# Designing a minibinder against a GntR family regulator

The target is a GntR family transcriptional regulator from Bacillales.

Target sequence: MKVNLNDQIPIFIQIADMIKDAVVEGGIKEGEQIPSTTELSDFYSINRATAQKGVGILVDEGIVEKRRGIGVFVAPEARSKLLKDRMEDFSKTYIQSLVEEAKRLEMSKEELLKRVSEHYEDY

Starting binder sequence: MSEEEKKKERKKLRKEIKELEKEHRAIMKKLEEMGGLEFLKRIHTANFEAEKRELKYRLKQAQ

Folding the sequences together gives this model.
């Protein structure tokens, strides 16, 4: 996430995505405390309600859990849950568009798979 | 991609990496000045390194 928040995406979504990305990348571990809504509000210069809404998404998705009087912590198995969700979204976001364009170009299934394999091996 | 298109892509990606590094330094400076925000430092560093890694891969592909 950038120093200047993207004004085309709701701020509370950007807060939630920043934390989810960090969990996936290993920057914050399961059982570790996330920043408080006050800390998020102060650093990003956003109102407390917006920070609370962002954290609320993470609670609702089971990525973090509140521990009454202590704080908000990364939930057990949060990373595996995030990876599973991203895998389920993978077909809709990337594979469907890939197949649609390939068919628009009249590319055979075999040629598509060959190109995917070549790019996968180059990564 | 033509050689001309590769040169244009490399220039764009180098600029994006520079801007990303500048943003990261600004974020770290602000976090250090405020103090006590260690988890935010870790979060931003992890996300910065992931994004930089992706841009470097794309730069390698444009060589």
């Amino acid at each position: 996430m950038k120093v200047n928040l993207n004004d085309q995406i709701p701020i509370f979504i950007q807060i939630a995505d920043m934390i989810k990305d960090a969990v996936v990348e290993g920057g914050i571990k399961e059982g570790e405390q996330i920043p408080s809504t006050t800390e998020l509000s102060d650093f990003y210069s956003i109102n407390r309600a917006t920070a609370q809404k962002g954290v609320g998404i993470l609670v609702d998705e089971g990525i973090v859990e509140k521990r009454r009087g202590i704080g908000v912590f990364v939930a057990p198995e949060a990373r595996s849950k995030l990876l599973k969700d991203r895998m389920e979204d993978f077909s809709k976001t990337y594979i469907q568009s890939l197949v649609e364009e390939a068919k628009r170009l009249e590319m055979s299934k075999e040629e598509l798979l060959k190109r995917v394999s070549e790019h996968y091996e180059d990564y | 991609m033509s050689e001309e298109e590769k040169k244009k892509e490399r220039k764009k990606l180098r600029k994006e990496i520079k801007e990303l590094e500048k943003e990261h330094r600004a974020i770290m400076k602000k976090l250090e000045e405020m103090g006590g925000l260690e988890f935010l430092k870790r979060i931003h560093t992890a996300n910065f390194e992931a994004e930089k890694r992706e841009l470097k891969y794309r730069l390698k592909q444009a060589q």

All structures and binding outcomes here are computed predictions, so experiments could tell a different story.

1. What does A26V+I27K do in the binder's first helix? I27 rests against target V3, which A26 only grazes. The variant scores below the starting design, which remains the working design. It has no reliable modelled placement on the target. Putting a charged lysine against a nonpolar valine is a plausible cause, but the added bulk at position 26 could also contribute.

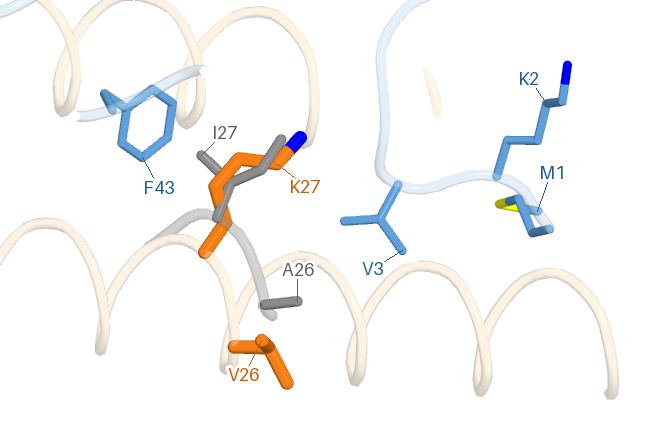
A26V+I27K with target M1, K2, V3 and F43, with old side chains in gray, new ones in orange and target residues in blue. In every panel, a dashed line is a polar contact in that particular model; the text goes by what most predictions agree on, which may be fewer bonds.

2. How does N47F fare in the second helix? Binder N47 hydrogen-bonds to the backbone of target M18 and A22 and lies against D21 and A22. The substitution is predicted to diminish binding, and no trustworthy bound arrangement emerges. Phenylalanine cannot make those hydrogen bonds, and its large, rigid ring may fit poorly so close to the target helix.

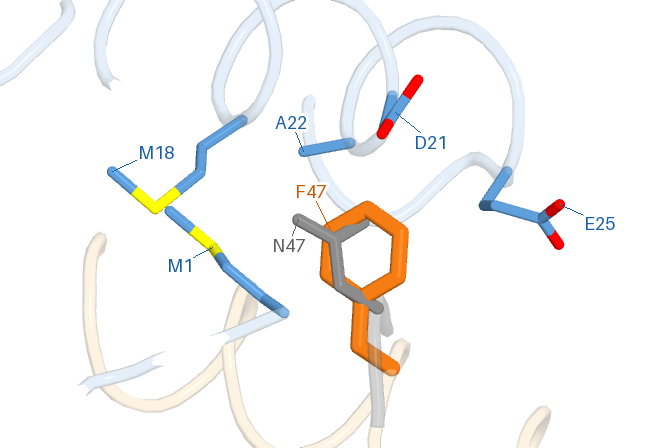
N47F with target M1, M18, D21, A22 and E25.

3. What happens with I27R+G36A? Binder I27 sits by the target's N-terminal segment, while G36, in the loop between the binder's helices, lightly brushes target E39. This variant scores below the working design, and its position on the target is uncertain. A second positive residue at 27 with the same result suggests that charge is unwelcome there, though losing the flexible glycine could also strain the loop.

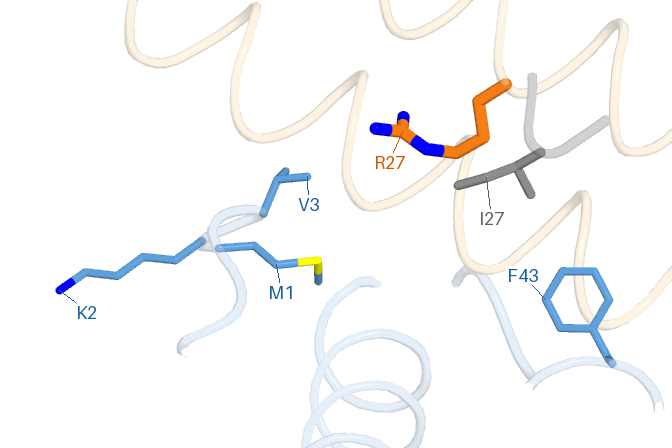
I27R with target M1, K2, V3 and F43.

4. What follows from the charge reversal E54R? Binder E54, in the second helix, hydrogen-bonds to target Y123. The substitution is predicted to boost binding and joins the working design. R54 makes only glancing contact with Y123, so direct contacts do not explain the gain. One possibility is that a positive side chain better suits a target face carrying the acidic D21, E25 and D122.

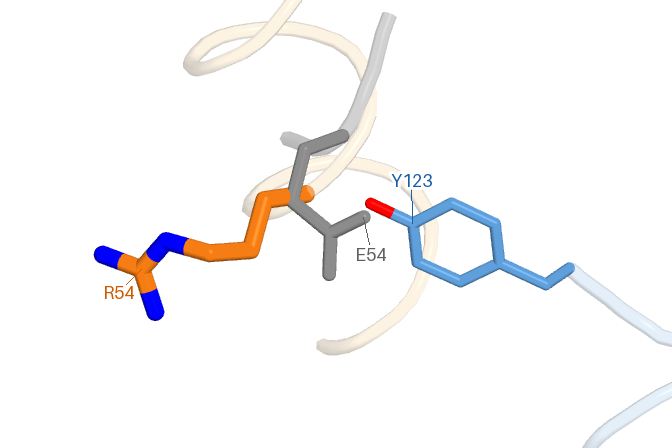
E54R with target Y123.

5. How does L37F+A46M compare? Binder L37, in the loop, lies against target E39, and A46, in the second helix, just reaches target E25 and G27. The pair scores below the working design. F37 keeps the E39 contact and M46 settles against target A22, E25 and G27, while binder F39 gains target I34. However, binder I43 loses target A22 and P35, and N47 loses its hydrogen bond to target M18. The extra bulk may displace neighbours that already fit.

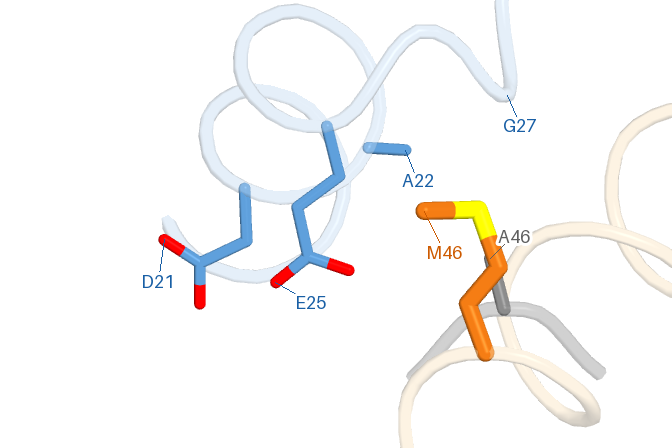
A46M with target D21, A22, E25 and G27.

6. Does shortening an acidic side chain with E23D matter? In the working design, E23 of the first helix has no consistent target partner. Predicted binding is essentially unchanged, so E23 stays. D23 only skims target V3, probably too lightly to count.

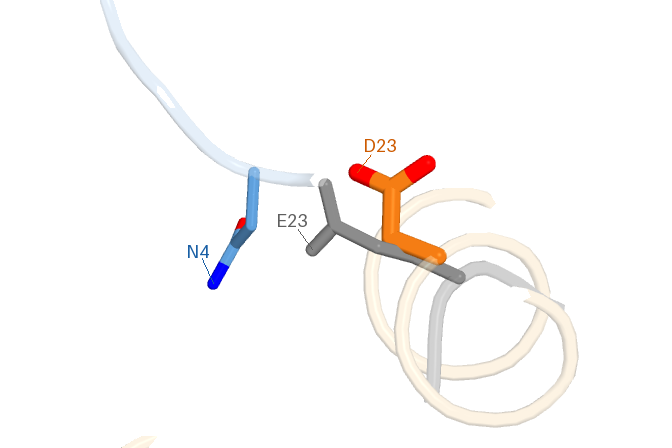
E23D with target N4.

7. What about a ring at the same position, with E23H? The glutamate being replaced makes no lasting contact with the target. The variant scores about level with the working design and is not kept. H23 hydrogen-bonds to the backbone of target M1, K2 and V3 and leans on K2 and V3. These contacts bring no evident benefit, perhaps because holding a flexible chain end in place has its own cost.

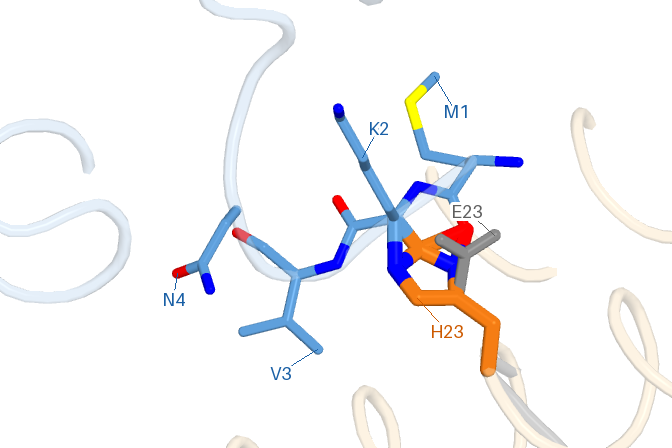
E23H with target M1, K2, V3 and N4.

8. What does A50K+Y57F do in the second helix? Binder A50 sits against target E25. Y57 hydrogen-bonds to the side chain and backbone of target H119 and rests on D122 and Y123. Together the substitutions are predicted to diminish binding. K50 forms a salt bridge with target D21, but F57, lacking the hydroxyl, keeps only Y123. Binder I43 trades target A22 and P35 for I19, and N47 loses its bond to target M18. The long lysine may shift the helix, though its effect cannot be separated from that of F57.

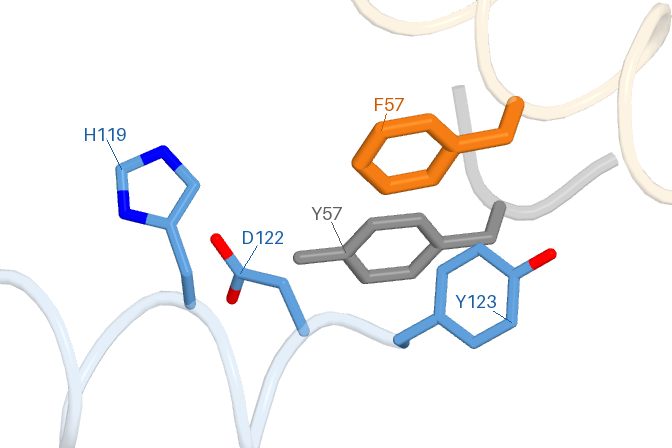
Y57F with target H119, D122 and Y123.

9. How does the first helix take E23K+I27L? Binder E23 has no regular partner, and in the working design I27 is only in faint contact with target M1 and F43. The variant scores below the working design. K23 grazes target N4 and L27 meets target V3 and F43. Farther off, binder K60 gains target D122, but M34 loses target D42 and R42 loses its hydrogen bond to the backbone of target G27. A shift in how the binder sits may outweigh the gains, and either substitution could cause it.

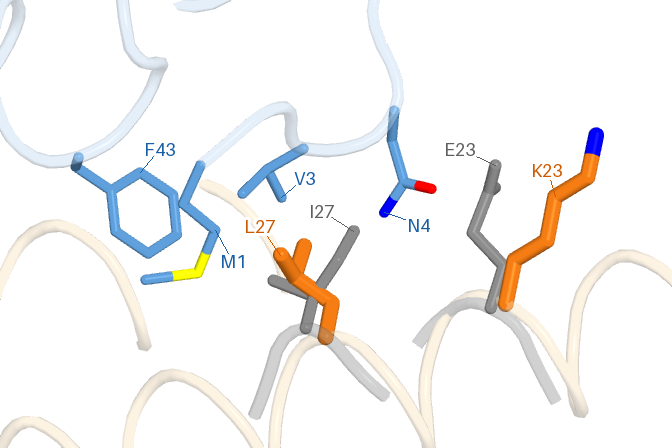
E23K+I27L with target M1, V3, N4 and F43.

10. What comes of E23S+R54K? Binder E23 holds nothing on the target consistently, and R54 only brushes target Y123. The two designs score about alike, so the working design stands. S23 finds no stable partner either, and K54 touches Y123 as lightly as arginine does. This fits the idea that charge matters more than exact shape at position 54.

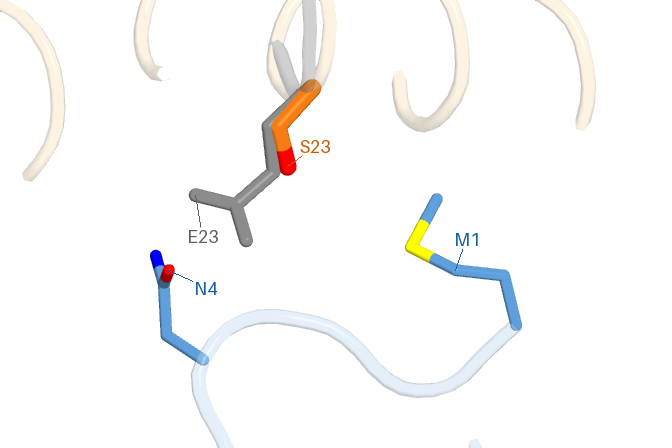
E23S with target M1 and N4.

11. What do the larger aromatics of E23Y+Y57W bring? Binder E23 lacks a settled contact, whereas Y57 hydrogen-bonds to target H119 and lies against D122 and Y123. Predicted binding holds about steady, and neither substitution is adopted. Y23 bonds to the backbone of target V3 and rests on V3 and N4. W57 retains only Y123, and binder Q61 lets go of target H119. Gains at one site may offset losses at the other, or both may matter little.

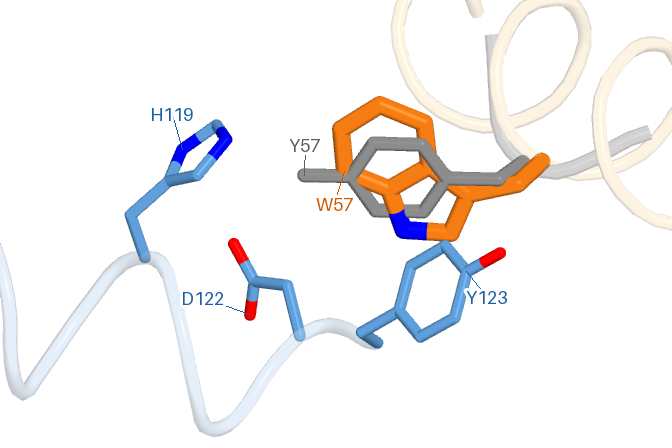
Y57W with target H119, D122 and Y123.

12. Where does L31F+A50Y land? Binder L31, in the first helix, presses on target F43, and A50 sits against target E25. It scores below the working design. F31 still meets F43, but Y50 finds no lasting partner. Binder F39 trades target Q33 for I34 and H44 gains target V3, while I43 loses target P35 and N47 its bond to target M18. Those last losses also appear in variant 8, hinting that large residues at 50 unsettle the helix, although F31 may share the blame.

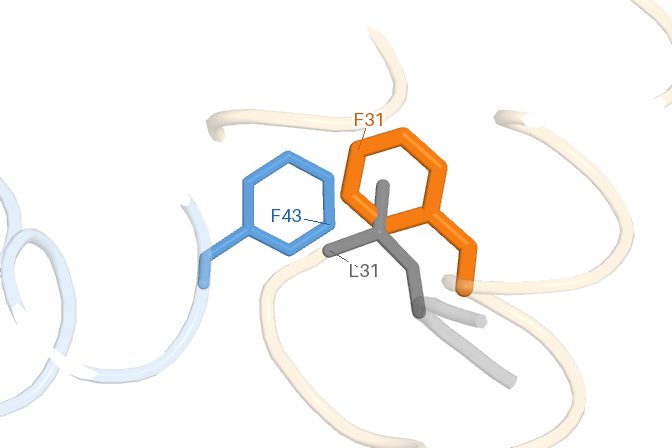
L31F with target F43.

13. What is the effect of L31I+N47L? Binder L31 contacts target F43, and N47 hydrogen-bonds to the backbone of target M18 and A22 while touching D21 and A22. The pair is predicted to boost binding, and both substitutions enter the working design. I31 stays on F43, and L47 lies against D21 without the hydrogen bonds. Those bonds thus appear dispensable, which points to size or shape as the trouble with N47F. Leucine may be easier to bury than a polar amide, but neither substitution is tested alone.

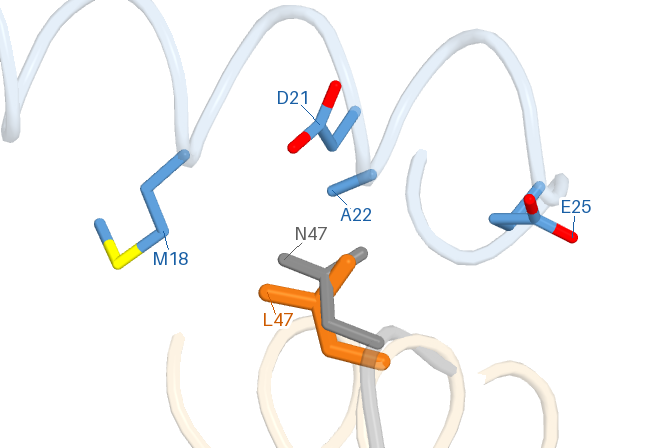
N47L with target M18, D21, A22 and E25.

14. How does K18R+F39A turn out? Binder K18, in the first helix, has no persistent target contact, and F39, early in the second, lies against target Q33 and P35. The variant scores above the working design and replaces it. R18 likewise has no regular partner, and A39 keeps only P35, so the contacts do not account for the improvement. A small residue may let the helix sit more comfortably against this target loop, and alanine favors helix formation, but R18 could contribute too.

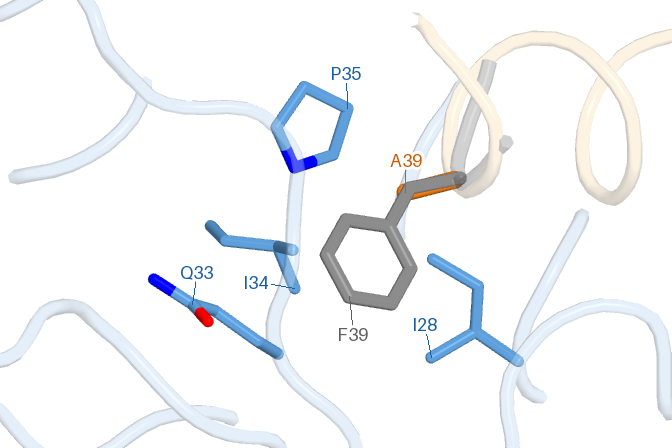
F39A with target I28, Q33, I34 and P35.

15. What does K30W change? Binder K30, in the first helix, lies along target F43 and hydrogen-bonds to its backbone. The substitution is predicted to diminish binding. W30 touches target M1 and F43 but lacks that bond. Binder H44 gains target F43 and L47 gains target M18, yet E23 and I27 lose target K2, and H44 loses its backbone bond to target M1. Lysine probably suits this spot by combining a slender chain with a polar tip, whereas tryptophan may crowd the target's N-terminus.

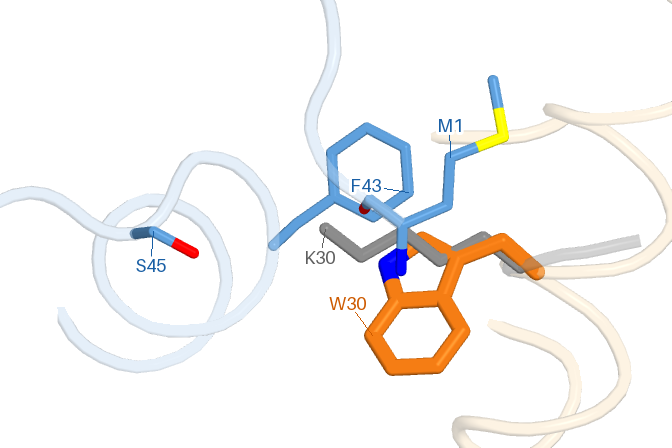
K30W with target M1, F43 and S45.

16. What results from L37F+I43L? Binder L37 touches target E39 and F43, and I43 nestles among the nonpolar target residues M18, A22, I28 and P35. This variant scores below the working design. F37 loses F43, and L43 exchanges A22 for target I19. Among other rearrangements, binder L40 trades target Y44 for E39, and E23 and I27 lose target K2. Since both substitutions stay hydrophobic, shape is the likely issue. L37F also appears in variant 5, so I43L cannot be singled out.

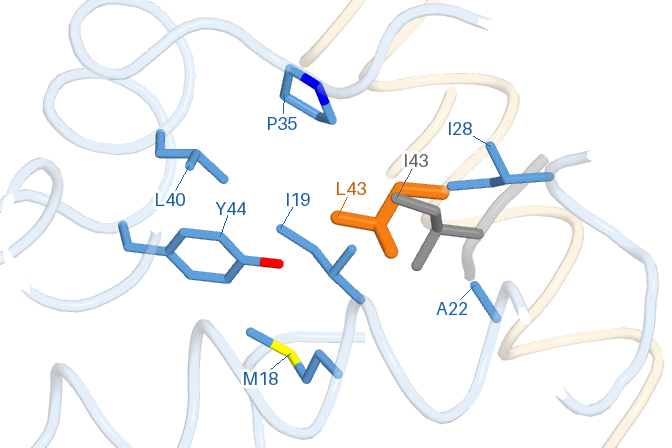
I43L with target M18, I19, A22, I28, P35, L40 and Y44.

17. What does E23S do on its own? In the current working design, binder E23 rests against target K2. Predicted binding stays about the same, and E23 is retained. S23 hardly reaches K2, and binder I27 loses its contact with that residue too, suggesting that packing against K2 contributes little.

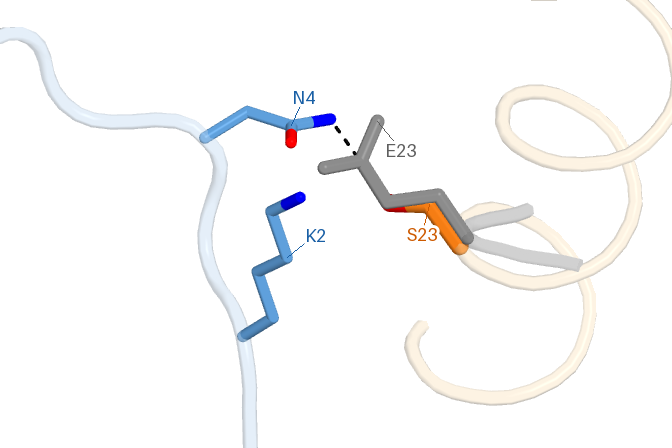
E23S with target K2 and N4.

The best design overall is variant 14, which carries K18R+L31I+F39A+N47L+E54R. It scores far above the starting design, and its interface is predicted with confidence.

Final binder sequence: MSEEEKKKERKKLRKEIRELEKEHRAIMKKIEEMGGLEALKRIHTALFEAEKRRLKYRLKQAQ

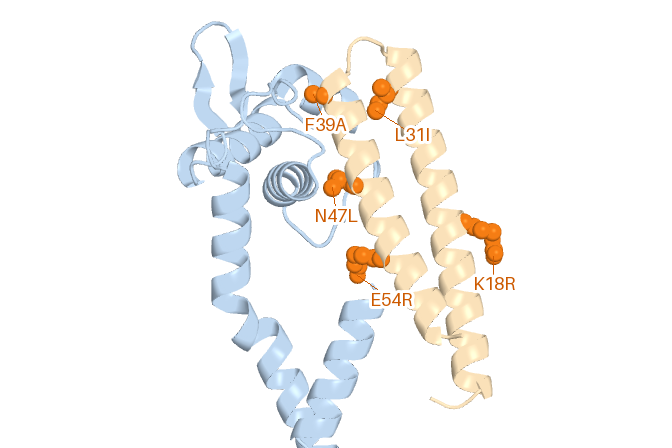
The whole final complex, with the target in pale blue, the binder in pale orange and the side chains that differ from the start as orange spheres.

For this target, the predictions favor a nonpolar centre built from modestly sized side chains. Binder I31, M34, L37 and L40 gather around target F43, while binder I43 fills the patch formed by target M18, A22, I28 and P35. Alongside them, the best design has alanine at 39 and leucine at 47, each adopted as part of a pair.

Polar contacts surround this centre. Lysine is favored over tryptophan at 30, where it bonds to the backbone of target F43. Binder H44 bonds to target M1 and Y44, binder R42 and R53 form salt bridges with target E32 and E25 respectively, and binder Y57 and Q61 engage the target's C-terminal region around H119. Of these last five positions, only 57 is varied, so the case for the others rests on the modelled structure. Position 54 favors a positive residue over glutamate, while position 23 accepts several side chains without benefit.

The predictions most directly disfavor bulky aromatics at 30 and 47. Evidence from paired substitutions also argues against a positive charge at 27, phenylalanine at 37, and large replacements for the alanines at 46 and 50. Against this target, side chains that fit without displacing their neighbours are expected to bind better than those that simply touch more.